Side-chain replacements in a minibinder against an SRPBCC domain protein

The target is a ligand-binding SRPBCC domain-containing protein from Bacteroidota.

Target sequence: MAPFKHVHRGFNKELFEYMMPPFSLARLVRYEGQGPGDIVEIKFNLPFLGYWTVIIKEAWLSHREYGFVDRGLRVPFGIRYWKHIHRVVARNNDSTFIVDDIEYETSWKVLDFILFFPLFMVFYPRKFQYQSYFKKLKKS

Starting binder sequence: MKEKRPSITIFFVYVINSKGEVFFYLYAIFTDEDGNQTGFAGGDPDDEEISDEELLELVKESQQ

Every structure described here, and every gain, loss or lack of change, is a computational estimate and not a measurement.

With the starting design as the parent, meaning the best design so far, what does G20S + F24Q do in the binder's second strand?

Result: The modelled interface deteriorates, so the parent stays. Binder Phe24 lies against target Phe120, Tyr124 and Lys127. Glutamine adds hydrogen bonds to the target backbone but gives up Phe120, while Ser20 touches target Lys135. The lost aromatic packing may outweigh the polar gains, although neither replacement is tested alone.

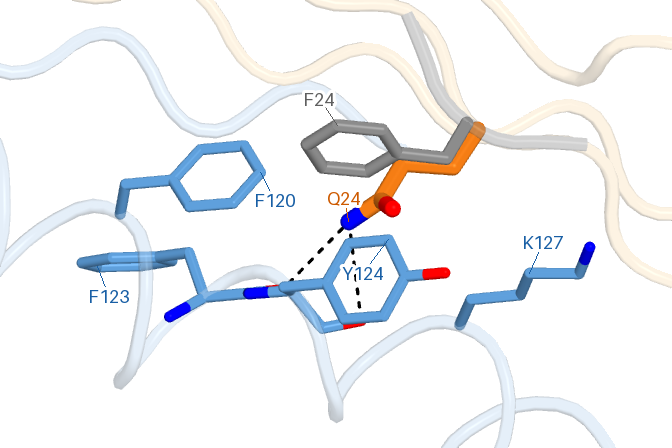
F24Q beside target Phe120, Phe123, Tyr124 and Lys127, with the old side chain gray, the new one orange and target residues blue. Throughout, dashed lines are the polar contacts of just the one model drawn; the text counts only contacts that most of the models share.

How does the variant F12W + D44F + E54D fare?

Result: It makes the modelled interface deteriorate and is dropped. In the first strand, Trp12 keeps the contacts of phenylalanine and adds target Phe116 and Leu119. However, loop residue 44 loses its salt bridge to target Lys127, and the shorter Asp54 in the helix still pairs with target Arg91 but leaves Phe97. These losses may outweigh the extra packing.

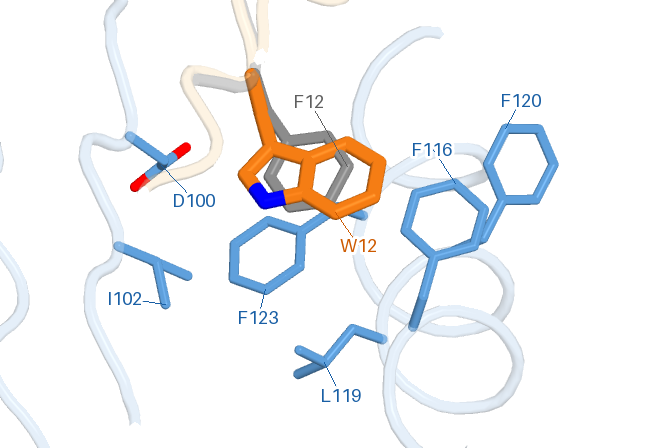
F12W among target Asp100, Ile102, Phe116, Leu119, Phe120 and Phe123.

What follows from G20L + E21Y, at neighbouring positions in the second strand?

Result: The modelled interface is essentially unchanged, and the parent is retained. Leu20 reaches target His6, Lys135 and Lys138, whereas Tyr21 only grazes the surface. Elsewhere, binder Asp44 and Asp47 gain contacts while Val15 and Leu58 lose some, so the changes may cancel.

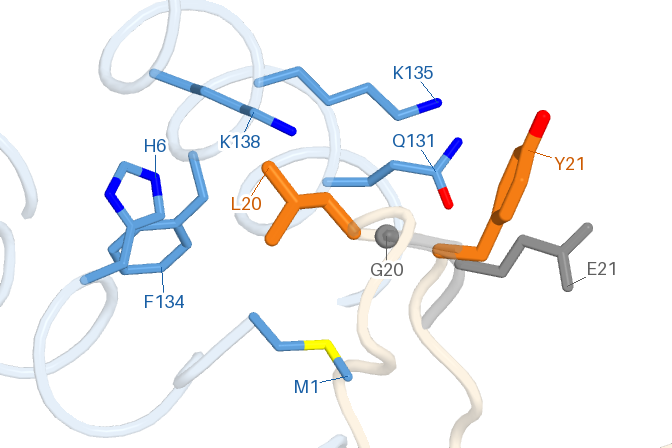
G20L + E21Y near target His6, Gln131, Lys135 and Lys138.

What is the effect of S7G + S18K + S62I?

Result: The modelled interface improves, and this variant becomes the parent. In a loop, Lys18 forms a salt bridge with target Asp94, and the backbone hydrogen bond at this position moves there from target Met1. In the helix, Ile62 trades a hydrogen bond to target Arg87 for packing against Arg87 and Val99. Gly7 makes little contact. Binder Asp44 also gains a hydrogen bond to target Tyr124, and binder Asp47 a salt bridge to target Lys127, so the credit cannot be assigned to one change.

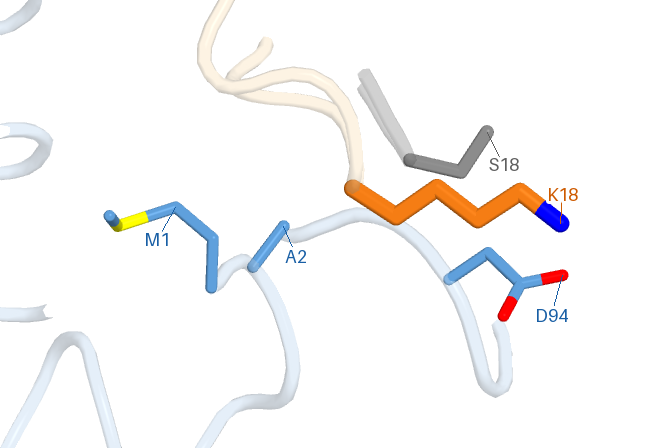
S18K with target Met1, Ala2 and Asp94.

How does this parent respond to G20L + F30Y in the second strand?

Result: Its modelled interface improves, and both replacements are carried forward. Where glycine offers no side chain, Leu20 rests against His6, Lys135 and Lys138 on the target's helices. Tyr30 touches target Phe113 just as phenylalanine does. Leucine's added packing is a plausible cause, but G20L gave no net gain alongside E21Y, so any benefit seems to depend on context.

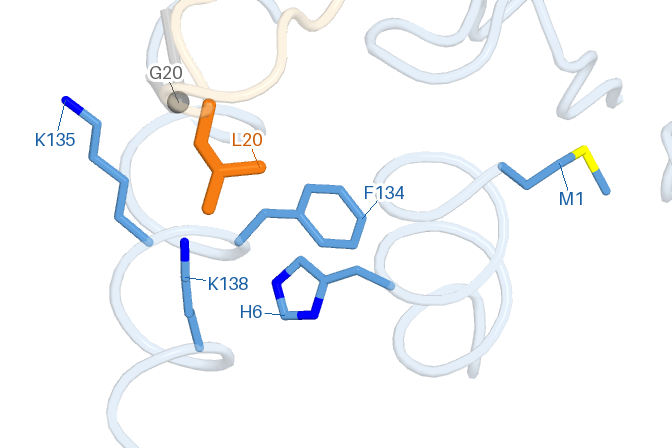
G20L beside target His6, Phe134, Lys135 and Lys138.

What happens with K18R + F24I?

Result: The modelled interface deteriorates, and neither replacement is kept. Arg18 engages target Asp94 much as lysine can. Ile24 retains target Tyr124 and Lys127 but loses Phe120, as glutamine did. This suggests that position 24 needs the reach of a ring as well as hydrophobic character.

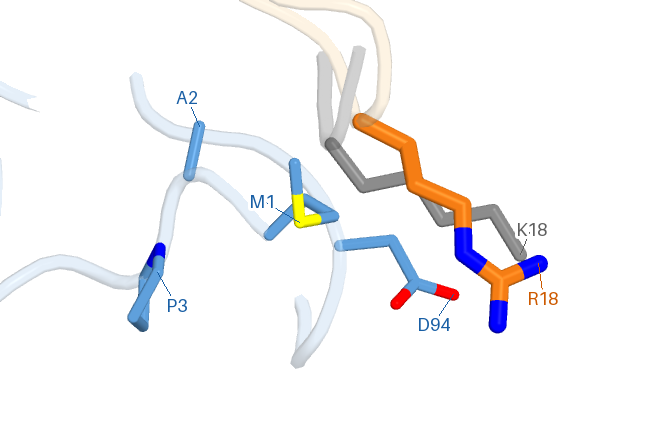
K18R near target Met1, Ala2, Pro3 and Asp94.

How does I10V + E54Y compare with the parent?

Result: The parent stays, because the modelled interface deteriorates. Val10 preserves the first strand's backbone bond to target Ile102 but, being a carbon smaller, no longer touches target Tyr104. Tyr54 forfeits the salt bridge to target Arg91 and only brushes Phe97. Either loss could be responsible.

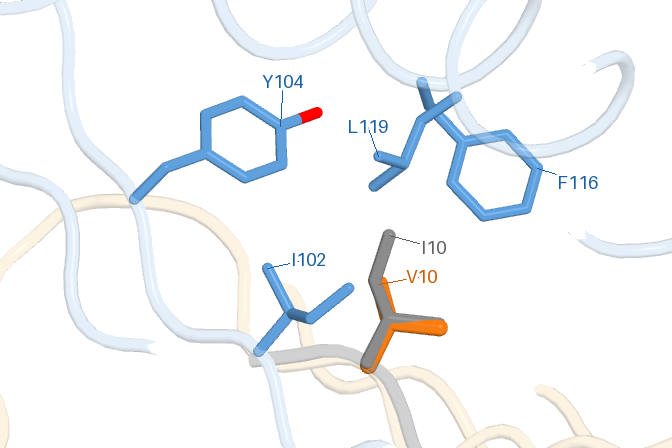
I10V with target Ile102, Tyr104, Phe116 and Leu119.

What does F12R + L58F do?

Result: The modelled interface deteriorates sharply, and the variant is discarded. Arg12 forms a salt bridge with target Asp100, but it loses target Ile102, Leu119 and Phe123 and brings its positive charge close to target Arg126. In the helix, Phe58 extends its packing from target Phe97 to Val89 and Val99. The likeliest cost is placing a charge in a largely hydrophobic site.

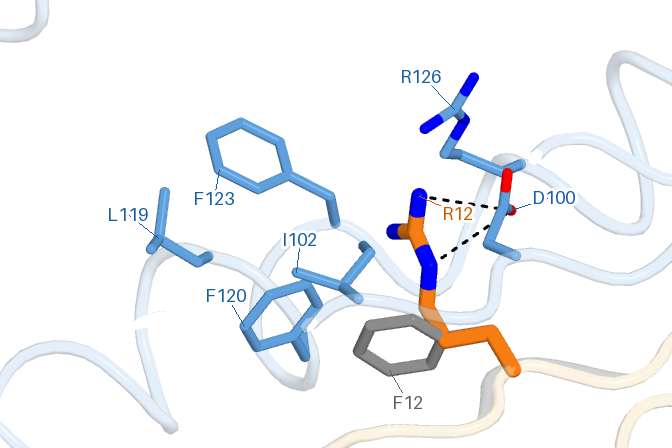
F12R among target Asp100, Ile102, Leu119, Phe120, Phe123 and Arg126.

What if the combination is R5F + F12R?

Result: Again the modelled interface deteriorates severely, leaving the parent in place. Loop residue 5 exchanges its salt bridge to target Glu105 for broader packing. Arg12 loses all the hydrophobic partners of phenylalanine and again sits near target Arg126. Two large setbacks sharing F12R point toward that replacement, though it never appears alone.

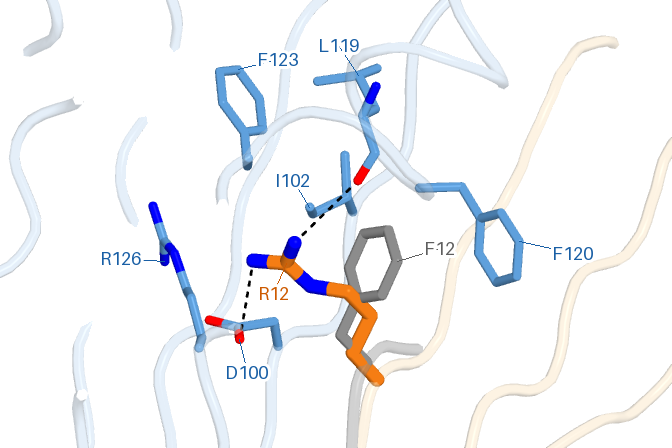
F12R in the variant that also carries R5F, with target Asp100, Phe120, Phe123 and Arg126.

What comes of L20M + L58N?

Result: The modelled interface deteriorates greatly, and the pair is dropped. Met20 keeps target His6 and Lys135 and swaps Lys138 for Phe134, while Asn58 still touches target Phe97. These small shifts do not explain so large an effect. One possibility is that asparagine, which is polar and forms helices poorly, unsettles the binder's helix.

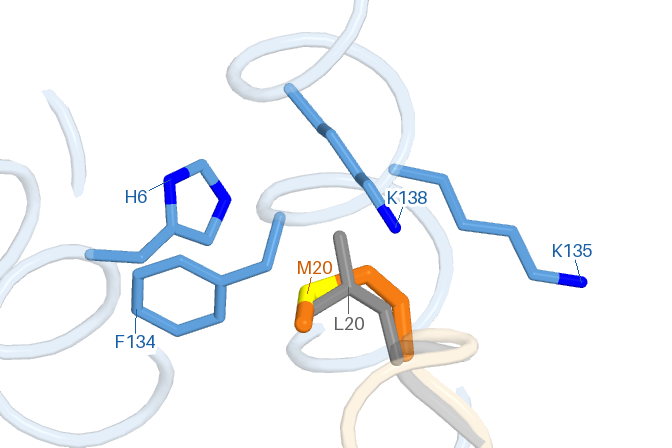
L20M beside target His6, Phe134, Lys135 and Lys138.

How do the replacements L26I + D47E fare?

Result: Conservative as they are, the modelled interface deteriorates and neither is kept. In the second strand, Ile26 holds target Phe120 and adds Phe116. The longer Glu47, however, loses the salt bridge to target Lys127, and binder Asp44 lets go of target Tyr124. This loop may depend on side-chain length as well as charge.

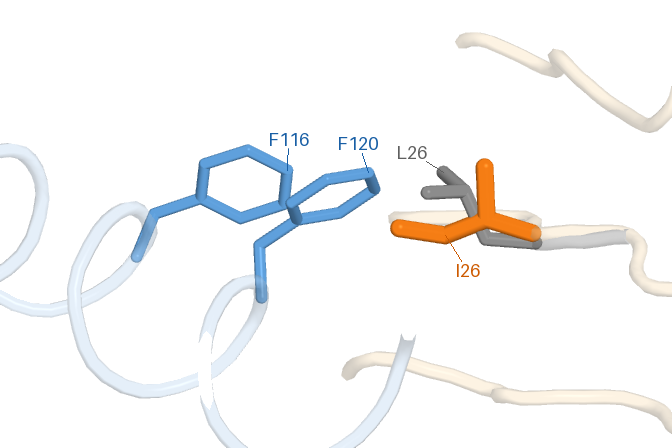
L26I with target Phe116 and Phe120.

What happens when F12Y + Y14F moves a hydroxyl group along the first strand?

Result: The modelled interface holds roughly steady, and the parent is unchanged. Tyr12 keeps most of its neighbours, though not target Phe120. Phe14 loses a hydrogen bond to the backbone of target Phe123 but still lies against Ile98, Arg126, Lys127 and Tyr130. The rings appear to matter more than the placement of the hydroxyl.

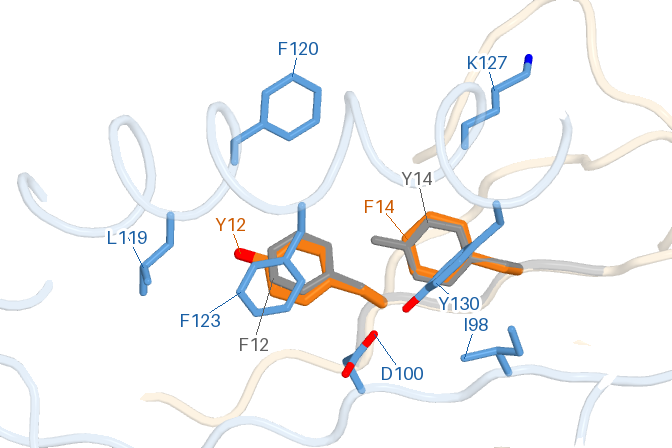
F12Y + Y14F among target Ile98, Asp100, Phe120, Phe123, Lys127 and Tyr130.

What is the outcome of I10M + L20W + I50N?

Result: This variant is rejected, as the modelled interface deteriorates steeply. Met10 leaves target Tyr104 for Leu119 and Phe120, Trp20 spreads onto target Met1, Ala2 and Phe134, and loop residue 50 loses its faint contact. Binder Val13, Ile16 and Val22 all lose some packing, so the new side chains may displace the strands, but the cause is not isolated.

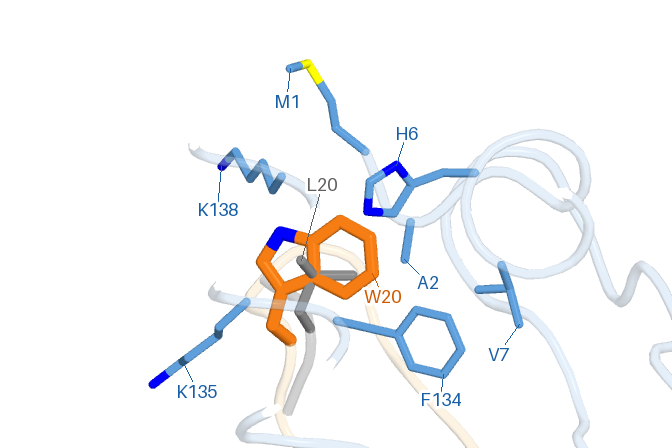
L20W near target Met1, Ala2, His6, Phe134, Lys135 and Lys138.

How does the parent respond to V15P + E33M?

Result: Its modelled interface deteriorates, so both replacements are dropped. Pro15 still touches target Phe97, but proline lacks a backbone NH and may distort the first strand; the adjacent Ile16 loses target Phe134. In a loop, the uncharged Met33 cannot keep glutamate's salt bridge to target Lys109, which may also contribute.

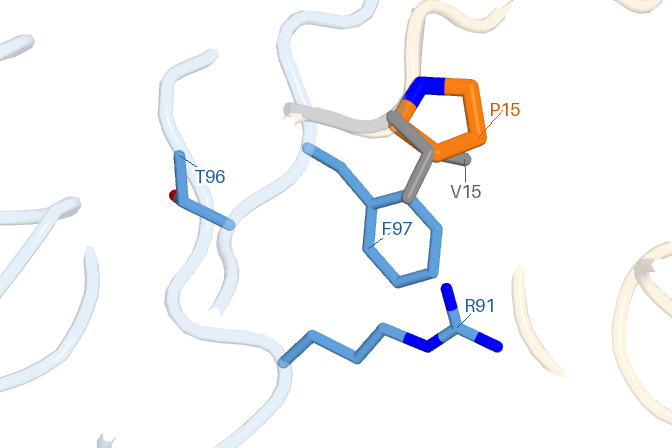
V15P with target Arg91, Thr96 and Phe97.

What does K18I + V22L change?

Result: The modelled interface stays about level, and the parent remains. Ile18 keeps the backbone hydrogen bond to target Asp94, and Leu22 in the second strand reproduces valine's contacts with target Lys127, Tyr130 and Gln131. A positive charge at position 18 therefore seems dispensable in this setting.

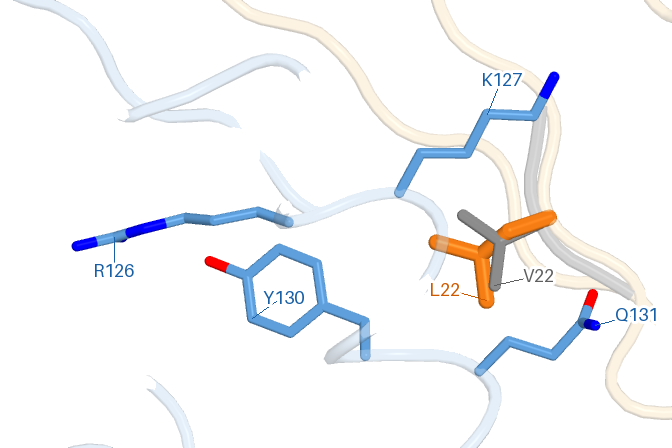
V22L beside target Arg126, Lys127, Tyr130 and Gln131.

What follows from the loop replacements D47S + E49I?

Result: The modelled interface deteriorates, and the variant is set aside. Ser47 has no lasting contact where aspartate pairs with target Lys127. Ile49 makes a backbone hydrogen bond to target Arg91 but loses the salt bridge. Removing acidic partners from these basic residues probably accounts for the decline.

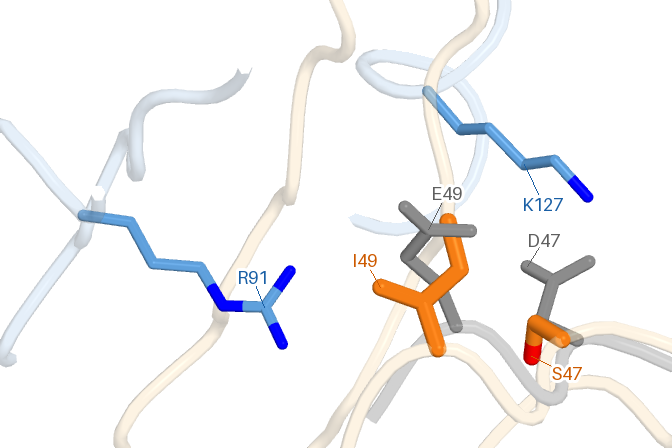
D47S + E49I with target Arg91 and Lys127.

How does K2R + Q63M compare with the parent?

Result: The modelled interface improves, and both replacements are kept. In the binder's N-terminal loop, Lys2 has no stable partner, whereas Arg2 forms salt bridges with target Asp101 and Glu103, an arrangement that suits its broad guanidinium group. Helix position 63 makes no lasting contact before or after. Arg2 is thus the likelier contributor, although an indirect effect of Met63 cannot be excluded.

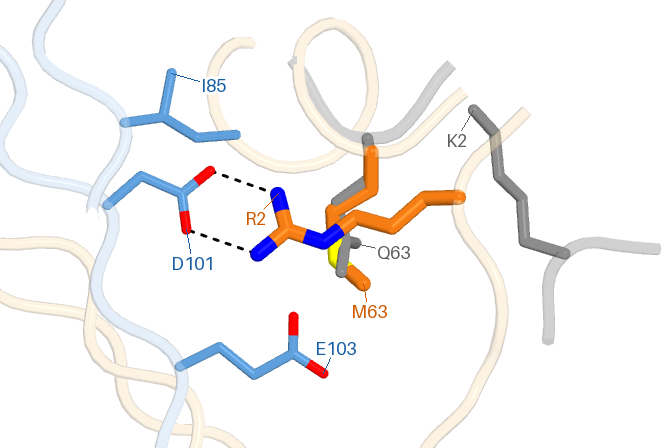
K2R + Q63M, with the old binder laid onto the new pose and target Ile85, Asp101 and Glu103 drawn.

This variant is the best design overall, carrying K2R + S7G + S18K + G20L + F30Y + S62I + Q63M. Its modelled interface is greatly improved over the start and is predicted with confidence.

Final binder sequence: MREKRPGITIFFVYVINKKLEVFFYLYAIYTDEDGNQTGFAGGDPDDEEISDEELLELVKEIMQ

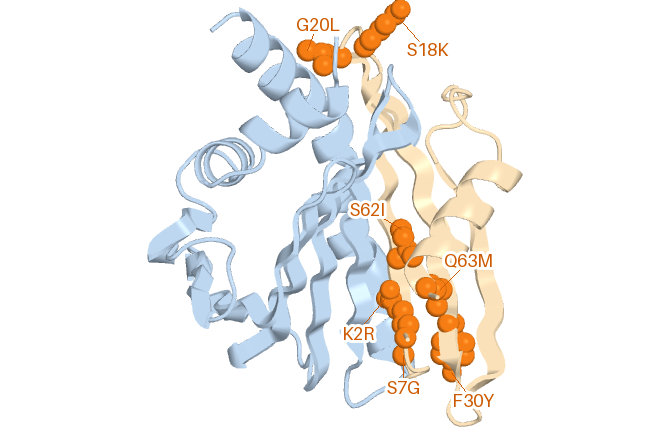
The whole final complex, with the target pale blue, the binder pale orange and side chains that differ from the start as orange spheres.

Against this target, the predictions favor a binder strand whose positions 8, 10, 12, 14 and 16 pair through the backbone with the target strand running from Tyr104 back to Thr96. Its side chains are best kept hydrophobic, with isoleucine at 10 and aromatic rings at 12 and 14 facing the target's helices. On the binder's second strand, the favored arrangement has phenylalanine at 24 reaching target Phe120, valine or leucine at 22, and leucine at 20. In the binder's helix, Leu58 and Ile62 cover target Phe97 and Val99.

Around this core, the predictions favor complementary charges: binder Arg2 and Arg5 toward target Asp101, Glu103 and Glu105; binder Glu33 toward target Lys109; binder Asp44 and Asp47 toward target Lys127; and binder Glu49 and Glu54 toward target Arg91. They argue most consistently against arginine at 12, removing the ring at 24, and giving up those salt bridges. Proline at 15, asparagine at 58 and the combination I10M + L20W + I50N are also suspect, although each rests on one variant with several replacements.